Scientist: A proline juts from a loop of the target, a GIY-YIG nuclease family protein, with an arginine beside it. An 80-residue minibinder is modelled against that site.

Target sequence: MAFYLVRARPRRELVAELSHRLEQGEFHQLRPFGHALTHSLQEARWDSAAREAVWEEEDYCTPPLAQERAAVLDRYFENLRVERVREGEGWQQIASLPSLWEPATNPDGEGARP

Starting binder: NKLYEISQDNLDFLLMIYDQVVAGRLTPSRRMLKRNLNSPEYEVSDLQARLIHNAFHYAKEKGLGKEEFKKVAIAIFRSQ

Predicted structure:
């Protein structure tokens, strides 16, 4: 397995659908990557300057993220790119960024999701 | 205690992973295998995770057939 720092632009009109499917646990059944993908997306960060979602992904596929892209990510994201990292290094790089899902932890932004 | 048999769902999963491993599209880890085989009703032991991970490695490297792999997987999860 390998670890990647993933960056991708969310498709704005589909963010709410993705959030709902994630909350429903729909991706857990996507074996073998579903649990890892669920964790990564739940903890994903938002880089407002780049307008990108960013997360660390534990991956088993060749090429990187091939199964995750085909099953989920290509529907919800554009311009997906990866950088190989050591476990935890991606999370450290983005630790200061806010959660992708919690602009709602910003009182002014709660409920303003697309 | 009684021997436990692998669920059909978990066996189907292992056979799906087998196809991808021998095709070179997937490289499982022990952590991935435990995480995907565990359920509220059954916890995969460290020994079982090691043995099934080794079975995938053997299948990739030495050409173990799918029916032979299936029998190995059943045996690994029958013995506790």
């Amino acid at each position: 397995m390998a670890f990647y720092l993933v960056r991708a632009r969310p498709r704005r009109e589909l963010v709410a659908e993705l959030s709902h499917r994630l909350e429903q646990g729909e991706f857990h059944q996507l074996r073998p990557f579903g649990h890892a993908l669920t964790h990564s997306l739940q903890e994903a960060r938002w880089d407002s300057a780049a307008r990108e979602a960013v997360w660390e992904e534990e991956d088993y596929c060749t090429p990187p993220l091939a199964q995750e892209r085909a099953a989920v990510l290509d529907r919800y994201f554009e311009n997906l790119r990866v950088e190989r990292v050591r476990e935890g290094e991606g999370w450290q790089q983005i630790a200061s960024l806010p959660s992708l899902w919690e602009p709602a932890t910003n009182p002014d932004g709660e409920g303003a999701r697309p | 205690n009684k021997l436990y048999e692998i669920s059909q769902d978990n066996l189907d999963f292992l056979l799906m992973i087998y196809d991808q491993v021998v095709a070179g599209r997937l490289t499982p880890s022990r952590r991935m295998l435990k995480r995907n085989l565990n359920s509220p009703e059954y916890e995969v032991s460290d020994l079982q995770a090691r043995l099934i991970h080794n079975a995938f490695h053997y299948a990739k490297e030495k050409g173990l057939g799918k029916e032979e792999f299936k029998k190995v997987a059943i045996a690994i999860f029958r013995s506790q």

How do they meet?

Colleague: The binder's first two helices flank the target's R31 and P32, and the loop between those helices pairs backbone to backbone with the target's Y60 and T62. Every structure and binding verdict here comes from computation rather than experiment.

Scientist: Binder L26, in that loop, rests against the target's P32 and Y60. With L to V at position 26 as the only difference, does binding stay the same?

Colleague: Yes, roughly, in the prediction, so leucine stays. Valine only grazes the target's Y60 and Q67, and binder R35 loses its hydrogen bond to Y60, apparently at little cost.

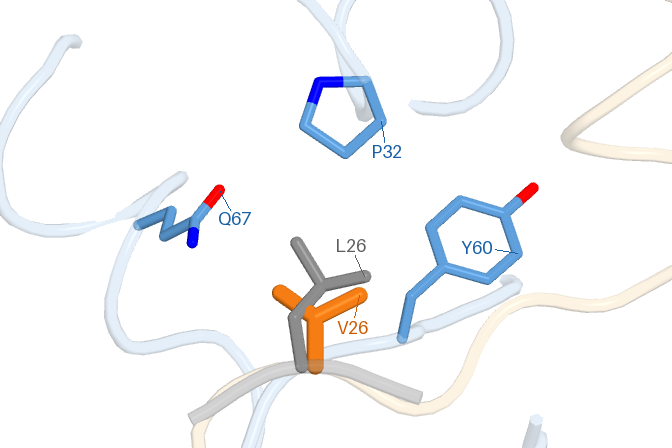
L to V at position 26 beside target P32, Y60 and Q67, with the old side chain gray, the new one orange and target residues blue. Dashes in these pictures mark polar contacts in a single prediction; only those that persist from model to model count as bonds in the text.

Scientist: Does L to I at position 26, replacing the same leucine, favour binding or disfavour it?

Colleague: It is predicted to favour it, and this becomes the working design. Isoleucine sits against the target's P32 and Q67, though the same R35 hydrogen bond goes. Its shape probably fits better than leucine's, with more reach than valine.

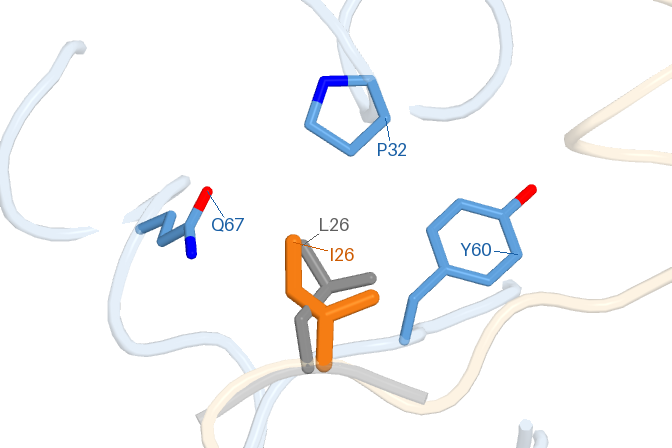
L to I at position 26, with target P32, Y60 and Q67.

Scientist: Take G to E at position 24, I to T at 26 and T to L at 27. In this loop, G24 brushes target T62, I26 meets P32 and Q67, and T27 pairs with the backbone of Y60. Is the binder better?

Colleague: Probably not; it looks far worse, with no reliable placement on the target. Losing a flexible glycine or a nonpolar contact could be responsible, but the substitutions can't be separated.

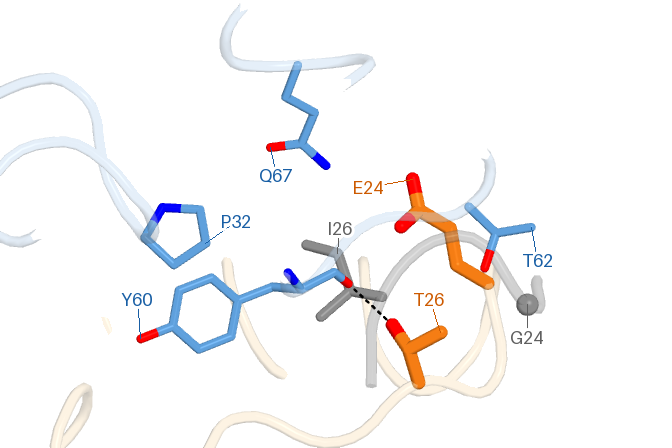
I to T at position 26 and G to E at 24, with target P32, Y60, T62 and Q67.

Scientist: Binder Q20, on the first helix, hydrogen-bonds to target Q67. With Q to M at position 20, is the complex more or less stable?

Colleague: Less stable, as modelled. Methionine hardly reaches Q67 and cannot replace the amide's hydrogen bond, which seems to outweigh a new contact between binder I26 and target Y60.

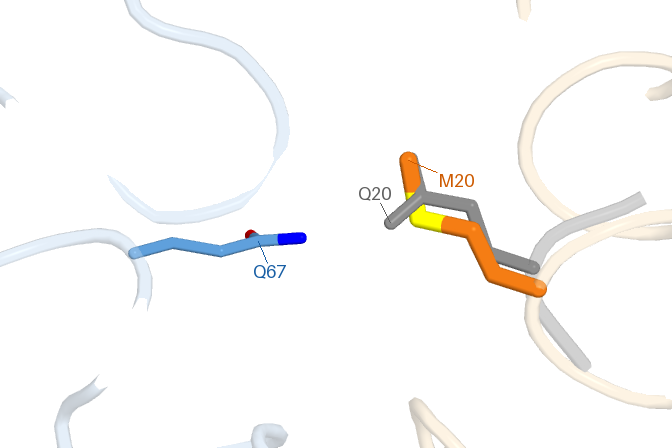
Q to M at position 20, with target Q67.

Scientist: On the same helix, M16 now only skims the target's R31. How does M to R at position 16 affect recognition?

Colleague: Predicted recognition improves, and the working design takes the arginine. It puts a positive charge near another, so its own contact doesn't explain the gain. The benefit may be indirect: binder D9 adds a backbone hydrogen bond to the target's R31, and binder N36 settles against that residue.

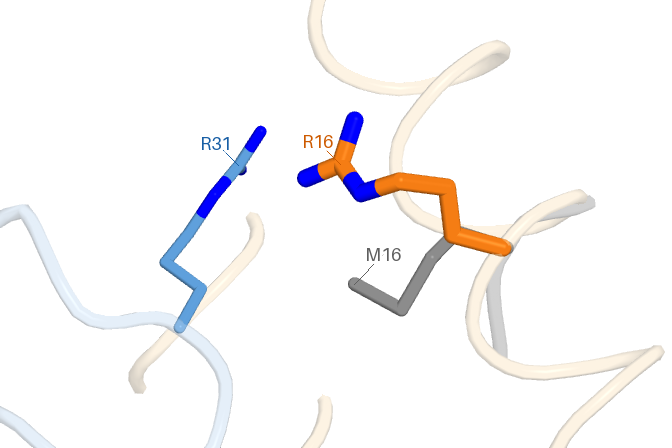
M to R at position 16, with target R31.

Scientist: Binder L3, near the amino terminus, has no lasting target contact. Where does L to H at position 3 stand?

Colleague: Level with the working design in predicted binding, and it isn't kept. Histidine also stays clear of the target.

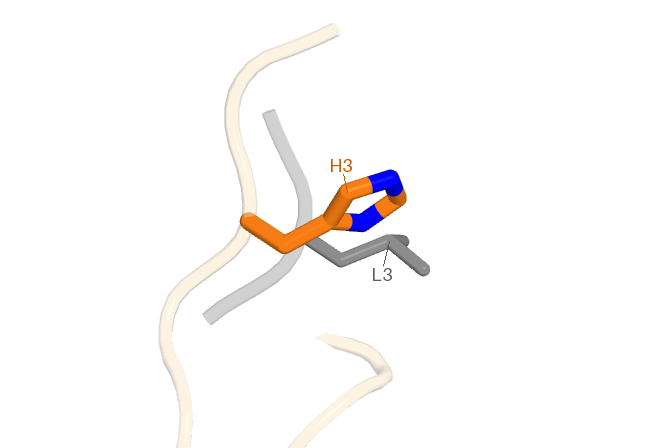
L to H at position 3, with no target residue close enough to draw.

Scientist: Consider T to Y at position 27, M to V at 32 and R to Q at 35. T27 makes that backbone pairing; on the second helix, M32 lies against target P32 and Y60, and R35 forms a salt bridge with target E58. Does binding hold steady?

Colleague: No, it is predicted to fall sharply, and no convincing complex emerges. A shorter nonpolar side chain and a lost charge are both plausible causes, but none of the substitutions is isolated.

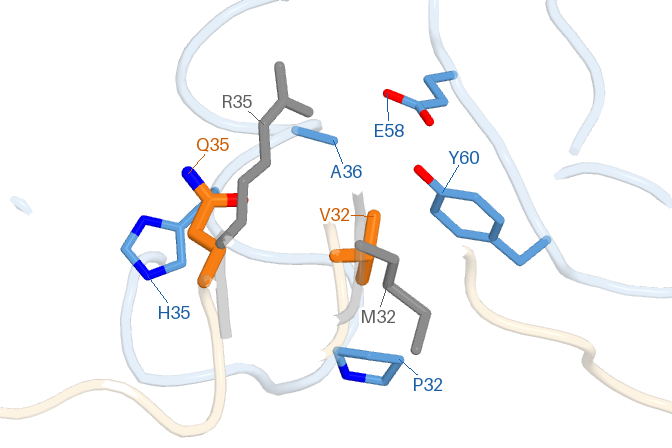
M to V at position 32 and R to Q at 35, with target P32, H35, A36, E58 and Y60.

Scientist: The binder has its own R31, on the second helix, forming salt bridges with target E58 and E87. Does R to Y at position 31 favour binding?

Colleague: The model disfavours it. Tyrosine makes only glancing contact with E58, and the likely cost is having no positive charge for the two glutamates.

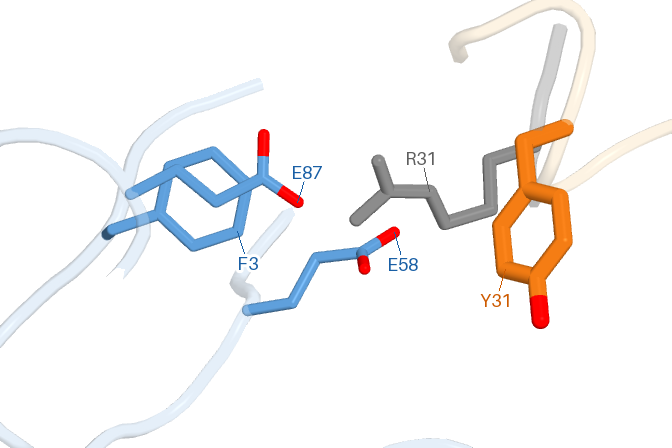
R to Y at binder position 31, with target F3, E58 and E87.

Scientist: What about I to L at position 17, R to P at 30 and V to A at 44? I17, on the first helix, leans on target P32. R30, on the second, and V44, in a loop, have no steady contacts. Is that a better binder?

Colleague: Probably, yes, by the prediction, and all three enter the working design. L17 only brushes P32, while the binder's R31 gains contact with target M1. Proline can suit the start of a helix, but no single substitution can take the credit.

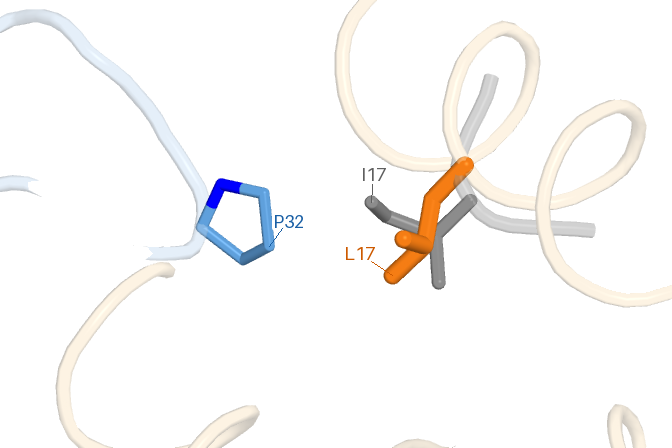
I to L at position 17, with target P32.

Scientist: Binder P28, in the loop, and I76 and F77, on the fourth helix, make no regular target contact. With P to A at position 28, I to V at 76 and F to A at 77, is the complex more or less stable?

Colleague: It is expected to be less stable. The replacements stay off the target too, so contacts offer no explanation. A looser loop or weaker packing within the binder might be responsible.

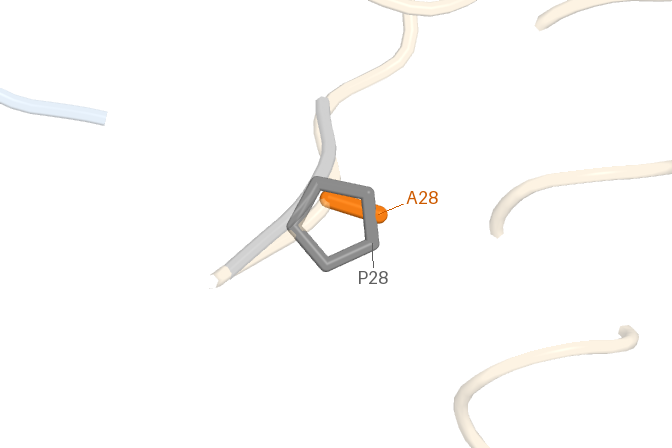
P to A at position 28, with no target residue close enough to draw.

Scientist: Take F to D at position 13, L to K at 17 and R to P at 31. F13, on the first helix, covers the target's R31 and P32; L17 grazes P32; the binder's R31 meets target M1 and both glutamates. What happens to recognition?

Colleague: Predicted recognition suffers badly, leaving no trustworthy bound arrangement. Charges replace nonpolar groups and the arginine needed for those salt bridges disappears, though the blame can't be apportioned.

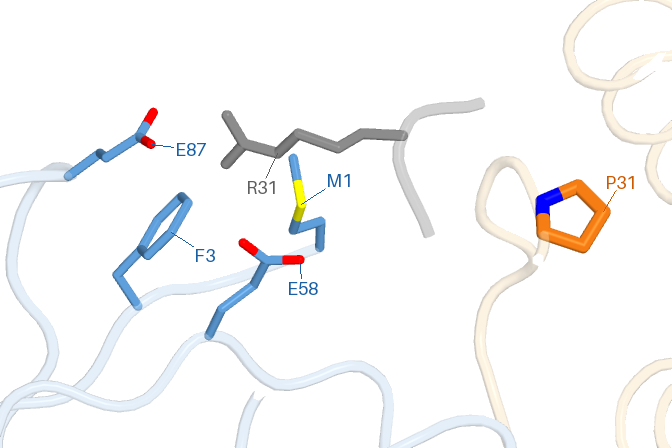
R to P at binder position 31, overlaid on the working design's pose, with target M1, F3, E58 and E87.

Scientist: Where does F to M at position 13 stand, replacing just that ring over the target's R31 and P32?

Colleague: Far behind in predicted binding. Methionine keeps the target's R31 but loses P32. A flexible chain probably substitutes poorly for a flat ring against proline.

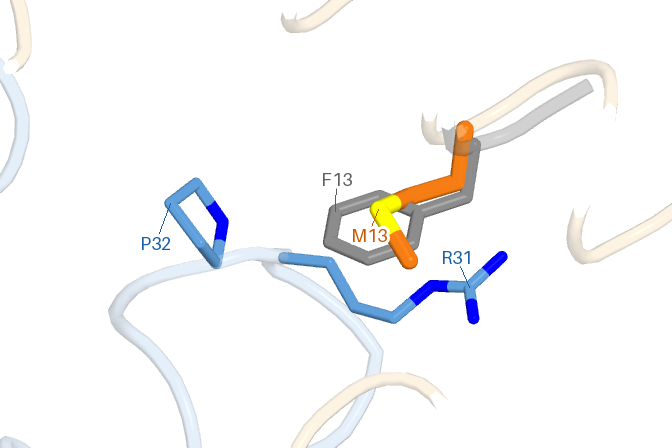
F to M at position 13, with target R31 and P32.

Scientist: Back to binder Q20 and its hydrogen bond with target Q67. With only Q to K at position 20, is binding unchanged?

Colleague: No, the prediction drops steeply. Lysine still hydrogen-bonds to Q67 and also lies against it, so the contacts don't explain this. Since methionine also loses ground, the position may want a side chain both polar and neutral.

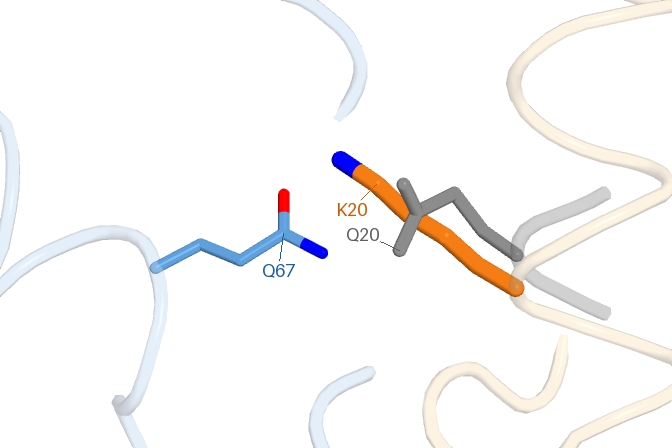
Q to K at position 20, with target Q67.

Scientist: Does F to S at position 13, again replacing the ring on the target's R31 and P32, favour binding?

Colleague: It is computed to disfavour it strongly. Serine touches and hydrogen-bonds to the target's R31 but leaves P32. Binder L17 picks up P32, and I26 picks up Y60 and C61, while binder D9 loses its backbone hydrogen bond, R16 parts from the target's R31, and the binder's R31 leaves M1. That reshuffling apparently cannot replace the ring.

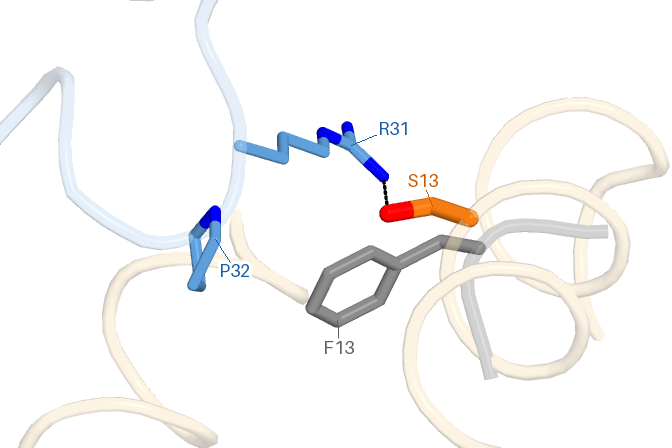
F to S at position 13, with target R31 and P32.

Scientist: Binder N36, on the second helix, touches the target's R31 and P32 and makes backbone hydrogen bonds with both. Would N to W at position 36 improve the binder?

Colleague: Probably not; it is modelled as far worse. Tryptophan keeps the bond to the target's R31 and lies against P32 and Y60, but the bond to P32 goes. Binder I26 shifts from P32 and Q67 to Y60, and D9 loses its backbone bond, suggesting that the bulk displaces the interface.

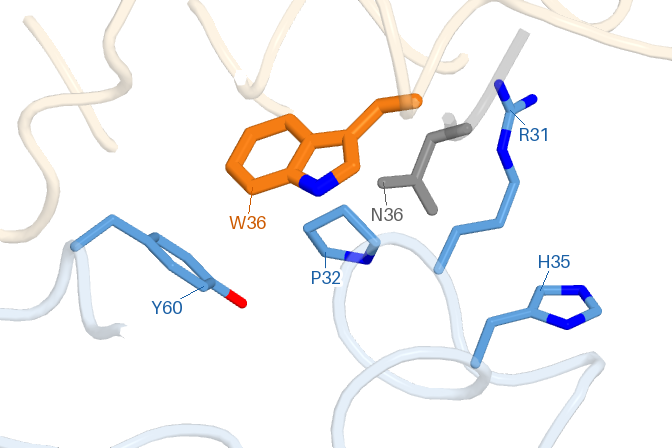
N to W at position 36, with target R31, P32, H35 and Y60.

Scientist: Consider I to Y at position 26, S to D at 29 and R to P at 31. I26 meets target P32 and Q67, loop residue S29 touches target M1, and the binder's R31 holds M1 and the glutamates. Is the complex more or less stable?

Colleague: Much less stable in the prediction, with no dependable docking. Proline cannot form those salt bridges and may distort the helix, but either accompanying substitution could also contribute.

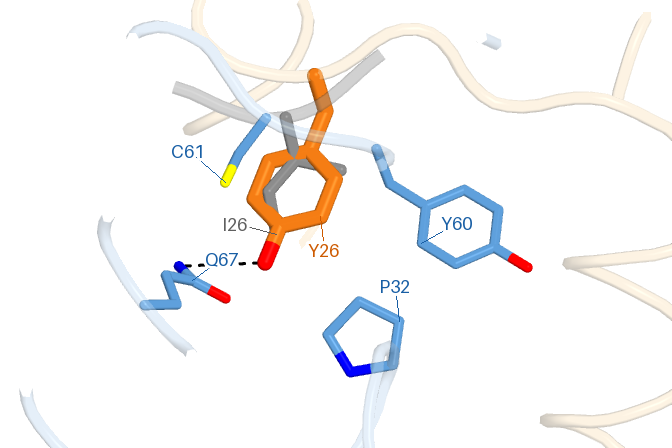
I to Y at position 26, with target P32, Y60, C61 and Q67.

Scientist: F to Y at position 13 adds a hydroxyl to the ring covering the target's R31 and P32. How does recognition respond?

Colleague: It is predicted to suffer greatly. Tyrosine keeps both contacts, and only binder D9's backbone hydrogen bond goes, which hardly explains so large a drop. Perhaps the hydroxyl is poorly accommodated.

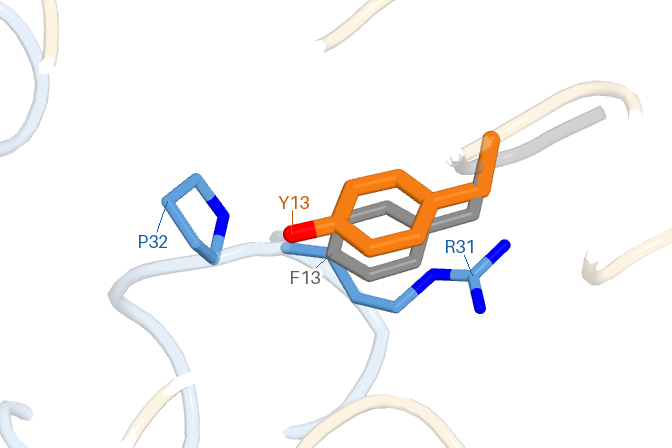
F to Y at position 13, with target R31 and P32.

Scientist: Where does I to Y at position 26 stand alone, replacing the isoleucine against target P32 and Q67?

Colleague: Far behind the working design, as computed. Tyrosine touches the target's P32, Y60, C61 and Q67, yet binder Q20 loses its hydrogen bond to Q67. The ring probably crowds this spot, so more contact need not mean a better fit.

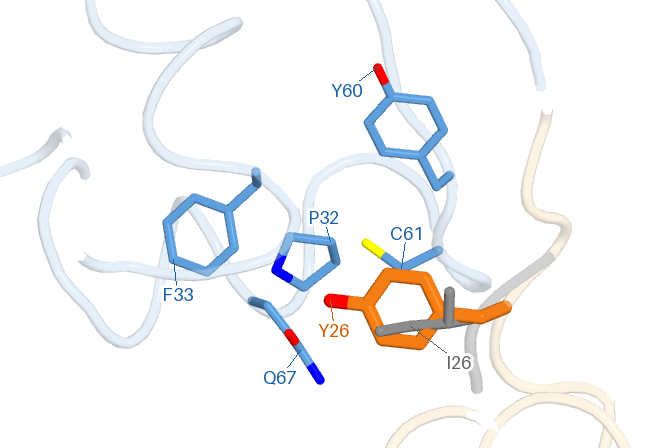
I to Y at position 26, with target P32, F33, Y60, C61 and Q67.

Scientist: Which design comes out best overall?

Colleague: The one carrying R16, L17, I26, P30 and A44. It is predicted to bind far better than the start, with a confidently modelled interface.

Final binder: NKLYEISQDNLDFLLRLYDQVVAGRITPSPRMLKRNLNSPEYEASDLQARLIHNAFHYAKEKGLGKEEFKKVAIAIFRSQ

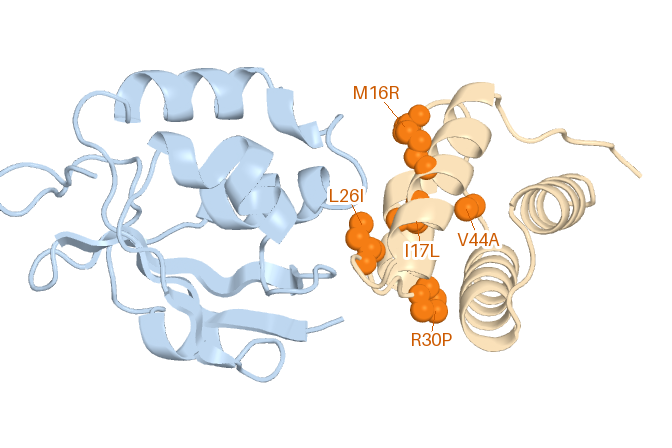
The final complex, with the target pale blue, the binder pale orange and side chains that differ from the start as orange spheres.

Scientist: What does this target want from a binder?

Colleague: The predictions favour surrounding the target's P32 with phenylalanine at binder position 13, isoleucine at 26 and a compact, hydrogen-bonding asparagine at 36. They favour neutral glutamine at 20 for target Q67, arginine at 31 for target E58 and E87, and arginine at 16, perhaps indirectly.

The best model also retains binder D9 and N10 against the target's R31, M32 against P32 and Y60, R35 against E58, and the loop's backbone pairing, though no variant tests these individually.

The predictions argue against large rings at 26 or 36, removing the charge at 31, methionine or lysine at 20, and replacing F13, even with tyrosine.